Shaping a nanobody against a DUF2622 protein

A lysine stands out from a helix of the target, a DUF2622 domain-containing protein from an unclassified Cupriavidus. Beside it lie a glutamine, a glutamate and a nonpolar patch shared with a second helix. Every structure and every verdict on binding here comes from computation, not experiment.

Target sequence: MQYLVRVTIHNGTGEEYAALHKQMEAISFHRYVRDGSTGKYSVLPDATYIGERAEDGGSIRDAVSRIAATCAPAKAAPEVFVTLSSGTWWSGLRQAA

Starting nanobody sequence: QVQLVESGGGSVQAGGSLRLSCAASGSTVKDMAMGWYRQAPGKQRELVAAILDGDLTFYADFVKGRFTISRDNAKNTVYLQMNSLKPEDTAVYYCKAVKFDDGDYGIVLSYWGQGTQVTVSS

Computed backbone of the complex, before any changes:
Amino acid sequence: MQYLVRVTIHNGTGEEYAALHKQMEAISFHRYVRDGSTGKYSVLPDATYIGERAEDGGSIRDAVSRIAATCAPAKAAPEVFVTLSSGTWWSGLRQAA
Amino acid sequence: QVQLVESGGGSVQAGGSLRLSCAASGSTVKDMAMGWYRQAPGKQRELVAAILDGDLTFYADFVKGRFTISRDNAKNTVYLQMNSLKPEDTAVYYCKAVKFDDGDYGIVLSYWGQGTQVTVSS
């Protein structure tokens, strides 16, 4: 199943968000989308991730909540939103290097 | 550049055990998020296990309880201990490392090993 995940770390620093991006990539949640026609990657806004996983959405939410809390242990509980994605459309995204 | 070299694959009877190793160079494993993936013939590569900052671990539902991921910072190596192996575990197993680009916090870099074959006979 394809999931879209959005995370907010309350008063999060650039370093805390960078750690989040790293950890999410390591569990197959990518902060980018690939254009199938050009092969180029575009960066998703803020802490937004897309990934293919077999687990149910509640399990994904709980895993991401733990990861985000580990990235910013002194901060309030992170905001985590998880939804199924049946298609993606985008504009204005920065191209990945 | 980060390089990853997997080892420890081979053939084993169902119910057996293997320990995979992923030796890293070019960066330290404690600074990277590390994972094991597998790809069986005709299937897409899928996450098996990951070890993240603070040694937070995640396992795919199909392997939870049988496999253990661990990190040895002194040897700069990540392991996958695989127990109670089943024929459906037959695949090429790949190590993945994710780190920051030293010049830009907004960029993460992914590195893959060459893979090691695991074959489980019934």
């Amino acid at each position: 199943m394809q999931y879209l995940v959005r995370v907010t770390i309350h008063n999060g620093t650039g370093e805390e968000y960078a750690a989040l991006h790293k950890q999410m990539e390591a569990i197959s949640f990518h902060r980018y989308v690939r254009d199938g026609s050009t092969g180029k990657y575009s960066v998703l806004p803020d802490a937004t991730y897309i990934g293919e996983r077999a687990e149910d959405g509640g399990s994904i939410r709980d895993a991401v909540s733990r990861i985000a809390a580990t990235c910013a242990p002194a901060k309030a509980a992170p905001e985590v939103f998880v939804t199924l994605s049946s298609g993606t459309w985008w504009s204005g995204l920065r191209q990945a290097a | 550049q980060v390089q990853l070299v997997e080892s420890g694959g081979g053939s084993v009877q169902a119910g057996g055990s293997l320990r995979l190793s992923c030796a890293a160079s070019g960066s330290t494993v404690k600074d990277m998020a590390m994972g094991w993936y597998r790809q069986a013939p005709g299937k897409q590569r899928e996450l098996v296990a990951a070890i993240l900052d603070g040694d937070l671990t995640f396992y795919a539902d199909f392997v939870k309880g049988r496999f253990t991921i661990s990190r040895d910072n002194a040897k700069n190596t990540v392991y996958l201990q695989m127990n109670s192996l089943k024929p459906e575990d037959t695949a090429v197993y790949y190590c993945k490392a994710v780190k920051f680009d030293d010049g830009d916090y907004g960029i993460v870099l992914s590195y893959w090993g060459q893979g090691t074959q695991v074959t489980v006979s019934s």

Numbering runs sequentially along each chain, without an antibody scheme. The lysine is target K22, and the patch includes target I27, A63 and I67. Each round mutates the binder, starting from the best design so far, called the parent.

Round 1 makes D53→H in CDR2, where the aspartate forms a salt bridge with target K22 and hydrogen bonds to Q23. The predicted binding call is a loss. Histidine keeps the backbone bond to Q23 and reaches target T70, but gives up the salt bridge and the side-chain bond, which probably explains the decline.

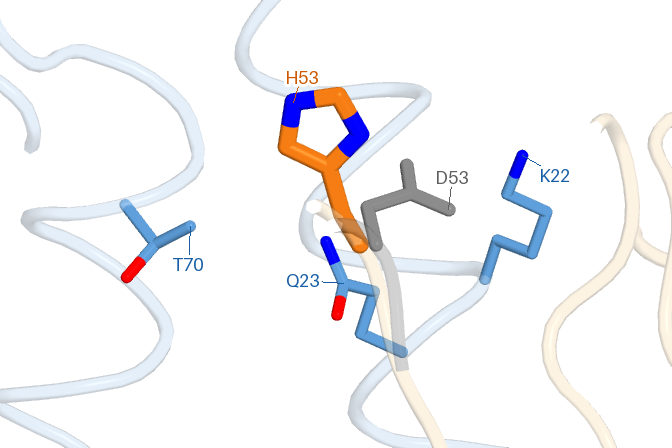
D53→H near target K22, Q23 and T70, with the old side chain gray, the new one orange and target residues blue. Only one of the repeated predictions is pictured each time, with dashes for its possible hydrogen bonds; only those that persist from model to model count as bonds in the text.

Round 2 makes L52→F at a CDR2 leucine resting on target Q23, I27 and I67. Computed binding strength seems lower than the parent's. The ring adds contact with target A26, but neighboring binder D53 loses its hold on Q23. The extra bulk appears to displace a useful polar contact.

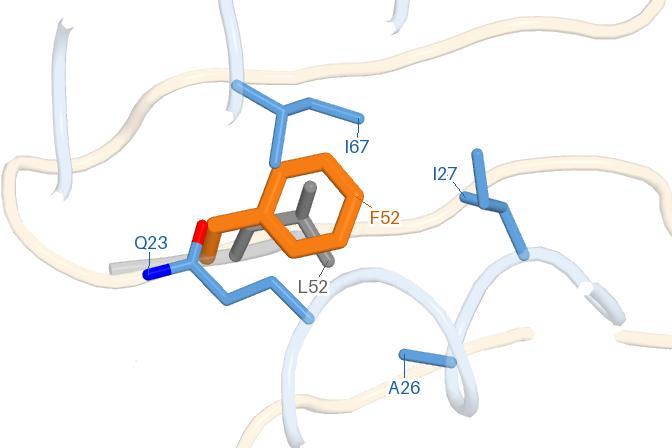
L52→F with target Q23, A26, I27 and I67.

Round 3 combines D31→N, Y59→I and V98→I. In CDR1, the D31 backbone bonds to target K22; Y59 grazes target E55; and V98 in CDR3 lies against target K22, E25 and A26. With these in place, predicted binding is much weaker. Positions 31 and 98 keep their contacts and I59 has no steady partner, while binder L52 and F58 lose part of their grip on the nonpolar patch. No single mutation can be blamed.

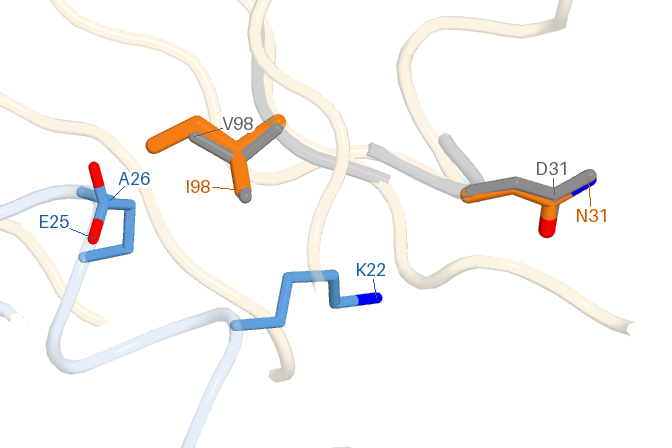
V98→I and D31→N with target K22, E25 and A26.

Round 4 introduces A50→W at a CDR2 alanine that only brushes target A26 and I27. Modelled affinity falls sharply, and no reliable bound arrangement emerges. A lightly touching alanine need not mark a cavity, and there is probably no room here for an indole.

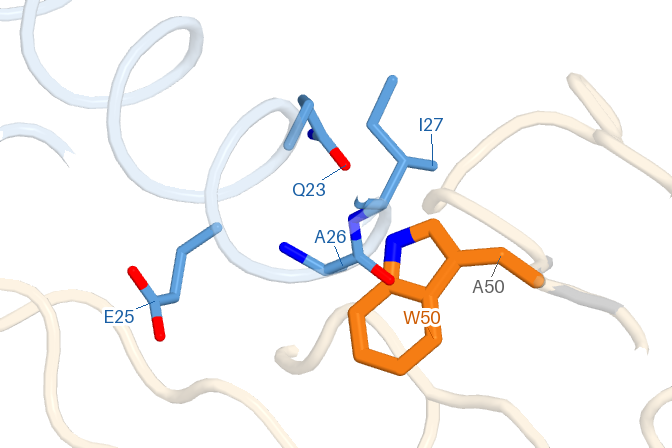
A50→W laid onto the parent's pose, with target Q23, E25, A26 and I27.

Round 5 tries L52→Y and V98→F, replacing the leucine on target Q23, I27 and I67 and the valine on K22, E25 and A26. Binding drops steeply in the model, which cannot place the binder with confidence. Crowding is plausible, as with phenylalanine at 52, though either ring could be responsible.

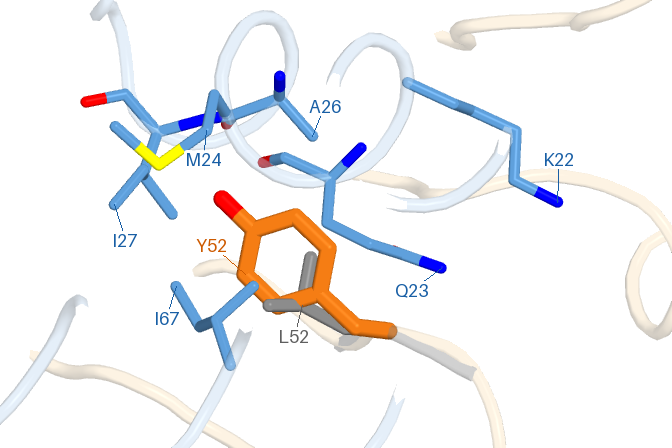
L52→Y laid onto the parent's pose, with target K22, Q23, M24, A26, I27 and I67.

Round 6 makes F100→Y in CDR3, where the phenylalanine touches target A18. The predicted call is a gain, and this variant becomes the parent. Tyrosine spreads across target A18, A19 and K22 and hydrogen bonds to the A19 backbone. Binder A33 also meets K22, although D53 loses its side-chain bond to Q23. A polar group seems to suit this stretch of helix.

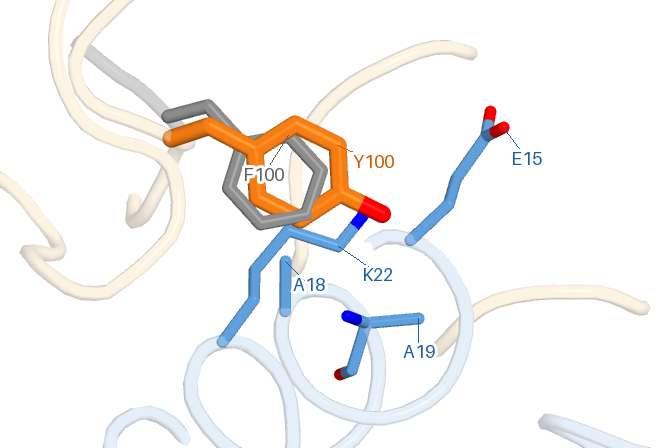
F100→Y with target E15, A18, A19 and K22.

Round 7 combines D31→E, D53→S and V98→N. All three original residues contact target K22, through a backbone bond, a salt bridge and packing, respectively. Computed binding strength seems far below the parent's. E31 keeps the backbone bond, but S53 bonds only to target Q23, and N98 retreats to E25 and A26. Stripping both charge pairing and nonpolar cover from the lysine is a likely cause.

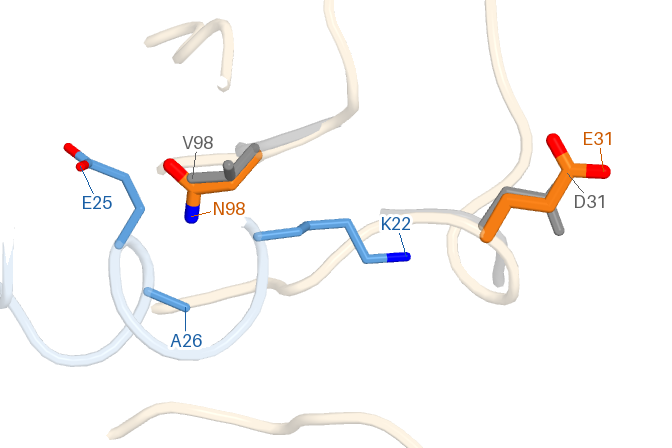
V98→N and D31→E with target K22, E25 and A26.

Round 8 brings together D53→P, Y59→D and V108→R. D53 pairs with target K22, Y59 skims E55, and V108 in CDR3 sits on H21, K22 and E25. With these in place, predicted binding is much weaker, and the model finds no dependable complex. Each is suspect: proline removes a charge and constrains the backbone, aspartate approaches an acidic residue, and arginine puts a long cation beside the lysine.

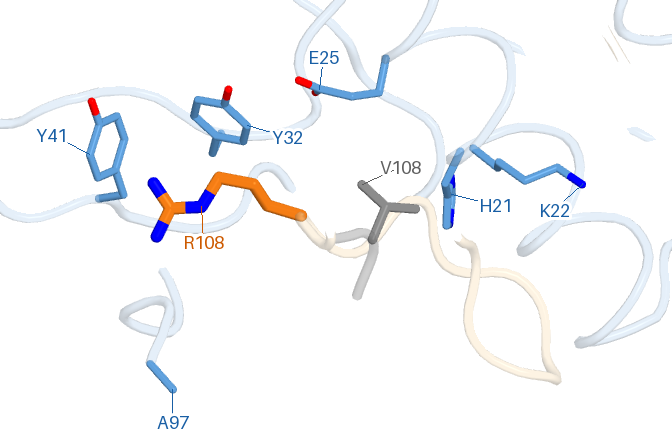
V108→R laid onto the parent's pose, with target H21, K22, E25, Y32, Y41 and A97.

Round 9 introduces G106→Q at a CDR3 glycine whose backbone bonds to target R31. Modelled affinity holds steady, so the parent stays. Glutamine makes only glancing contact with target H21 and R31, and binder A33 leaves K22. The side chain seems tolerated without finding a firm partner.

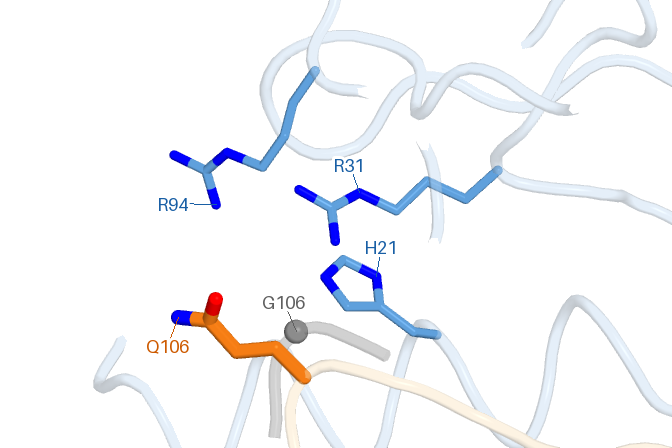
G106→Q with target H21, R31 and R94.

Round 10 tries F58→W and Y59→M in CDR2. F58 lies on target I27 and A63, while Y59 scarcely reaches E55. Binding is unchanged in the model, and neither mutation is kept. Tryptophan trades target A63 for R53, methionine has no steady contact, and binder D61 moves away from the like charge of E55. Small gains and losses may cancel.

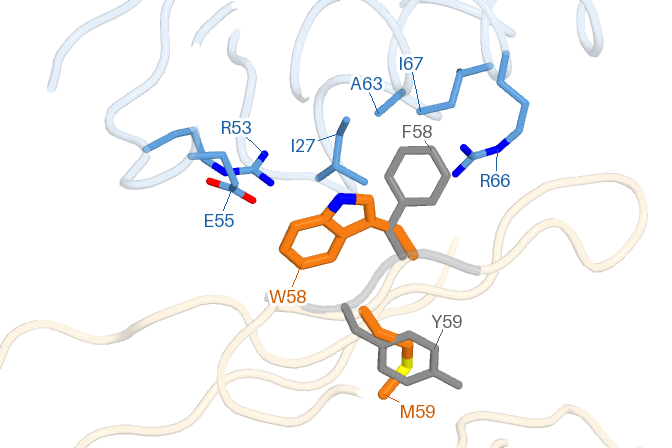
F58→W and Y59→M with target I27, R53, E55, A63, R66 and I67.

Round 11 makes L56→H at a CDR2 leucine lying against target R66 and I67. The predicted call is no change, and leucine stays. Histidine shifts to target T70, and binder L52 loses contact with I27. That this costs little suggests a forgiving edge of the interface at position 56.

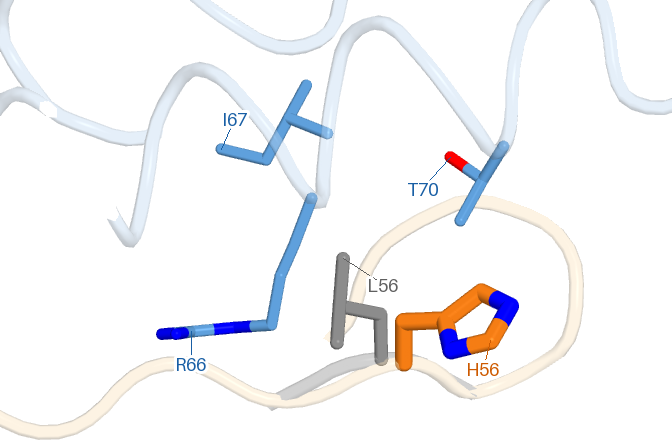
L56→H with target R66, I67 and T70.

Round 12 pairs L56→V, at the same leucine on target R66 and I67, with K96→N. In CDR3, K96 forms a salt bridge with target E25 and bonds to its backbone. Computed binding strength seems lower than the parent's. Valine moves to target T70, and asparagine merely grazes A26. Since histidine made a similar move harmlessly, the lost E25 pairing is the likelier cause, though it is not tested alone.

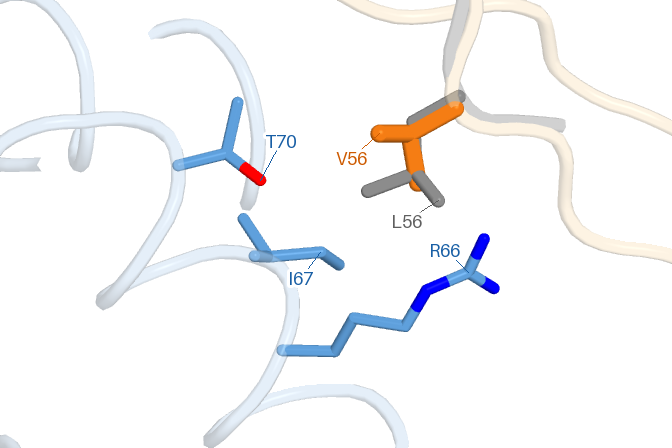
L56→V with target R66, I67 and T70.

Round 13 combines F58→L with Y100→F. F58 covers target I27 and A63, and Y100 lies along A18, A19 and K22. With both in place, predicted binding is about the same, and the parent stands. Leucine adds target I67, and binder Y37 gains a bond to the S28 backbone, while phenylalanine loses A19. Better packing at one site may offset the missing hydroxyl at the other.

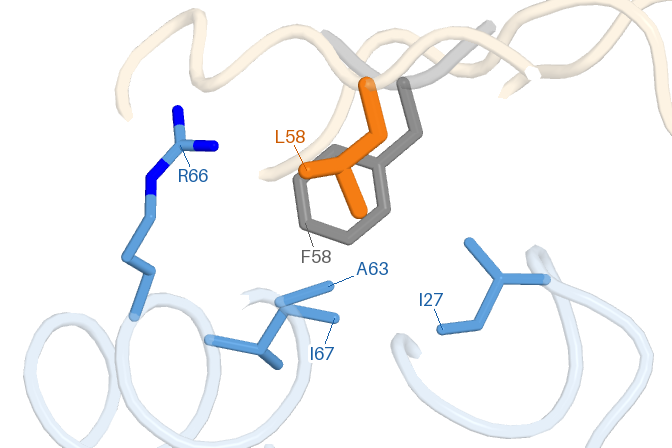
F58→L with target I27, A63, R66 and I67.

Round 14 introduces F58→L with Y100→H, replacing the same two rings on the patch and the helix. Modelled affinity rises, and both mutations pass to the new parent. Leucine again touches target I27, A63 and I67, and histidine rests on A18 and K22. Only position 100 differs from round 13, so histidine is preferred to phenylalanine here. They touch the same residues, leaving the difference unexplained by contacts, though polarity may help.

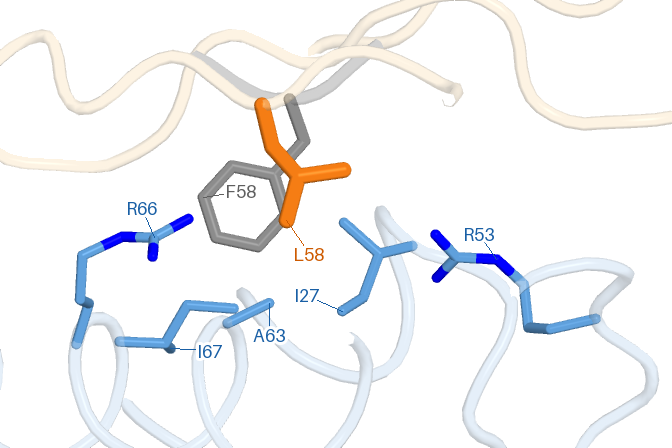
F58→L with target I27, R53, A63, R66 and I67.

Round 15 tries D31→K, A33→G and D53→E, around target K22. D31 meets it by a backbone bond, A33 in CDR1 by packing, and D53 by a salt bridge. Binding drops heavily in the model. K31 keeps the backbone bond but brings positive charge near the lysine, and glycine loses the packing. Glutamate retains the salt bridge but loses target Q23. Whichever matters most, the salt bridge alone does not rescue this combination.

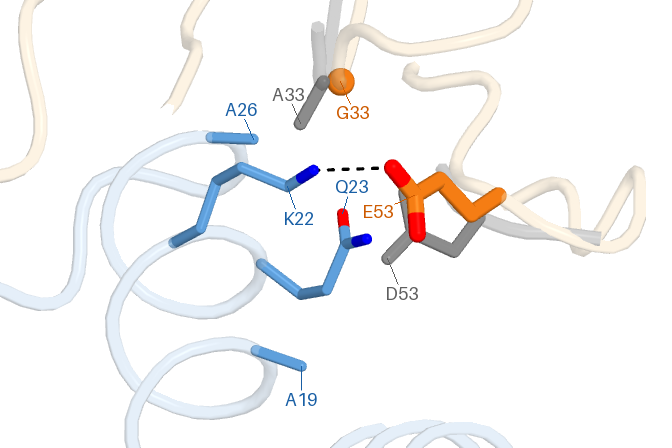
D53→E and A33→G with target A19, K22, Q23 and A26.

Round 16 combines L52→T, D53→N and K99→G. L52 spans target Q23, I27 and I67, D53 engages K22 and Q23, and K99 in CDR3 hardly touches K22. The predicted call is a large loss. Threonine reaches neither isoleucine, asparagine keeps only a bond to Q23, and glycine remains peripheral. Losing nonpolar packing and the salt bridge together probably accounts for much of it.

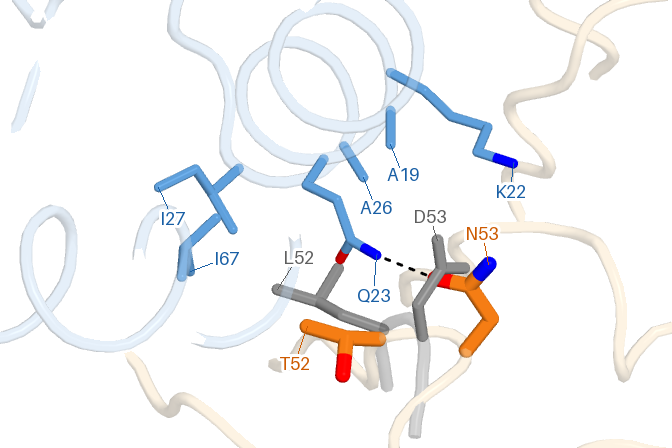
D53→N and L52→T with target A19, K22, Q23, A26, I27 and I67.

Round 17 makes L56→Y at the leucine on target R66 and I67. Computed binding strength seems level with the parent's, so leucine is retained. Tyrosine keeps both contacts, while binder L58 slips off target A63. This edge apparently accepts a ring without rewarding it.

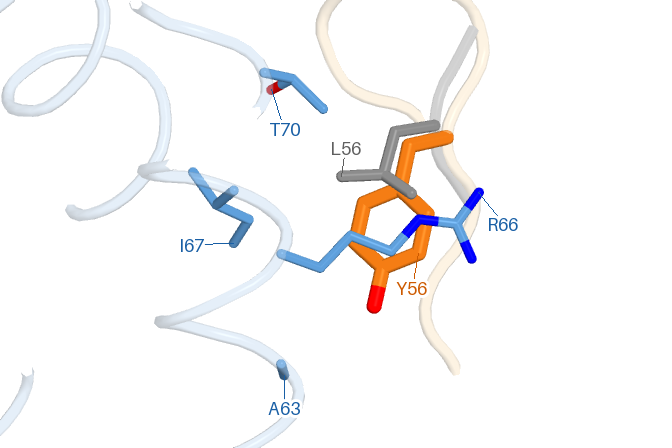
L56→Y with target A63, R66, I67 and T70.

Round 18 combines H100→N, Y105→P and G106→Q in CDR3. H100 rests on target A18 and K22, Y105 on E15 and A18, and G106 lightly touches A18, H21 and R31. With these in place, predicted binding is stronger, and all three are kept. Asparagine preserves the packing and bonds to the A18 backbone, proline only skims A18, and glutamine bonds to target H21 and the G14 backbone. Because G106→Q alone did nothing in an earlier parent, proline may be reshaping the loop to position it, but the credit cannot be divided.

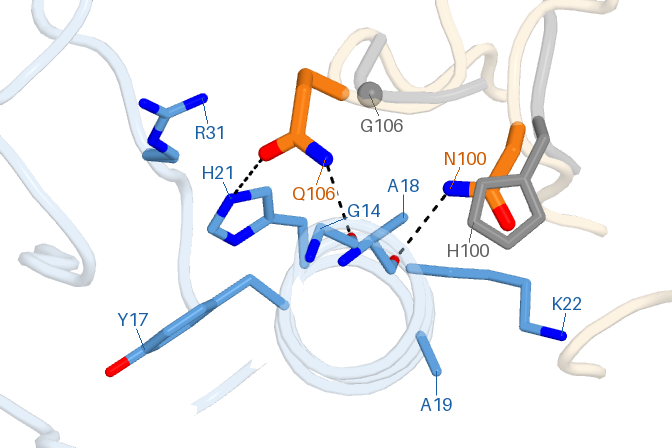
H100→N and G106→Q with target G14, Y17, A18, A19, H21, K22 and R31.

This variant is the best overall, with a confidently modelled interface and predicted binding far above that of the start. It carries F58→L, F100→N, Y105→P and G106→Q.

Final nanobody sequence: QVQLVESGGGSVQAGGSLRLSCAASGSTVKDMAMGWYRQAPGKQRELVAAILDGDLTLYADFVKGRFTISRDNAKNTVYLQMNSLKPEDTAVYYCKAVKNDDGDPQIVLSYWGQGTQVTVSS

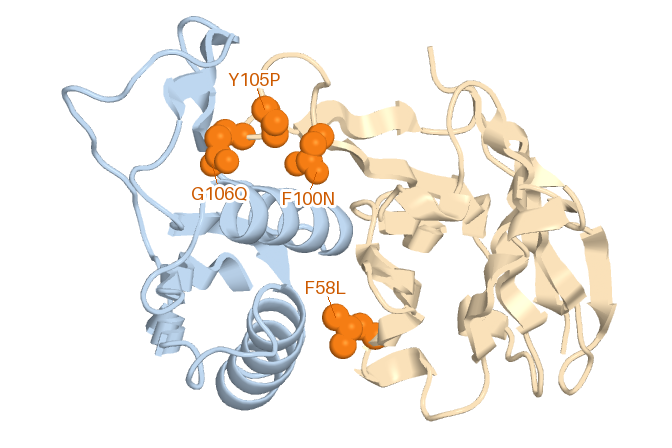
The final complex, with the target pale blue, the binder pale orange and side chains that differ from the start as orange spheres.

The predictions favor a binder that meets the charges on the target's helix: aspartate at 53 for target K22 and Q23, and probably lysine at 96 for E25. Compact nonpolar residues surround these pairs, with alanine at 33 and valines at 98 and 108, although these are changed only in combinations. The patch at target I27, A63 and I67 suits leucines at binder 52 and 58, while position 56 is permissive. Framework Y37 bonds to target A26 and S28, and L47 covers I27, though neither is varied.

Toward target G14, A18 and H21, the predictions favor polar side chains that can reach backbone carbonyls, here N100 and Q106 alongside P105. They disfavor large rings at 50 and 52, removing the negative charge at 53, and combinations that strip away the packing around target K22.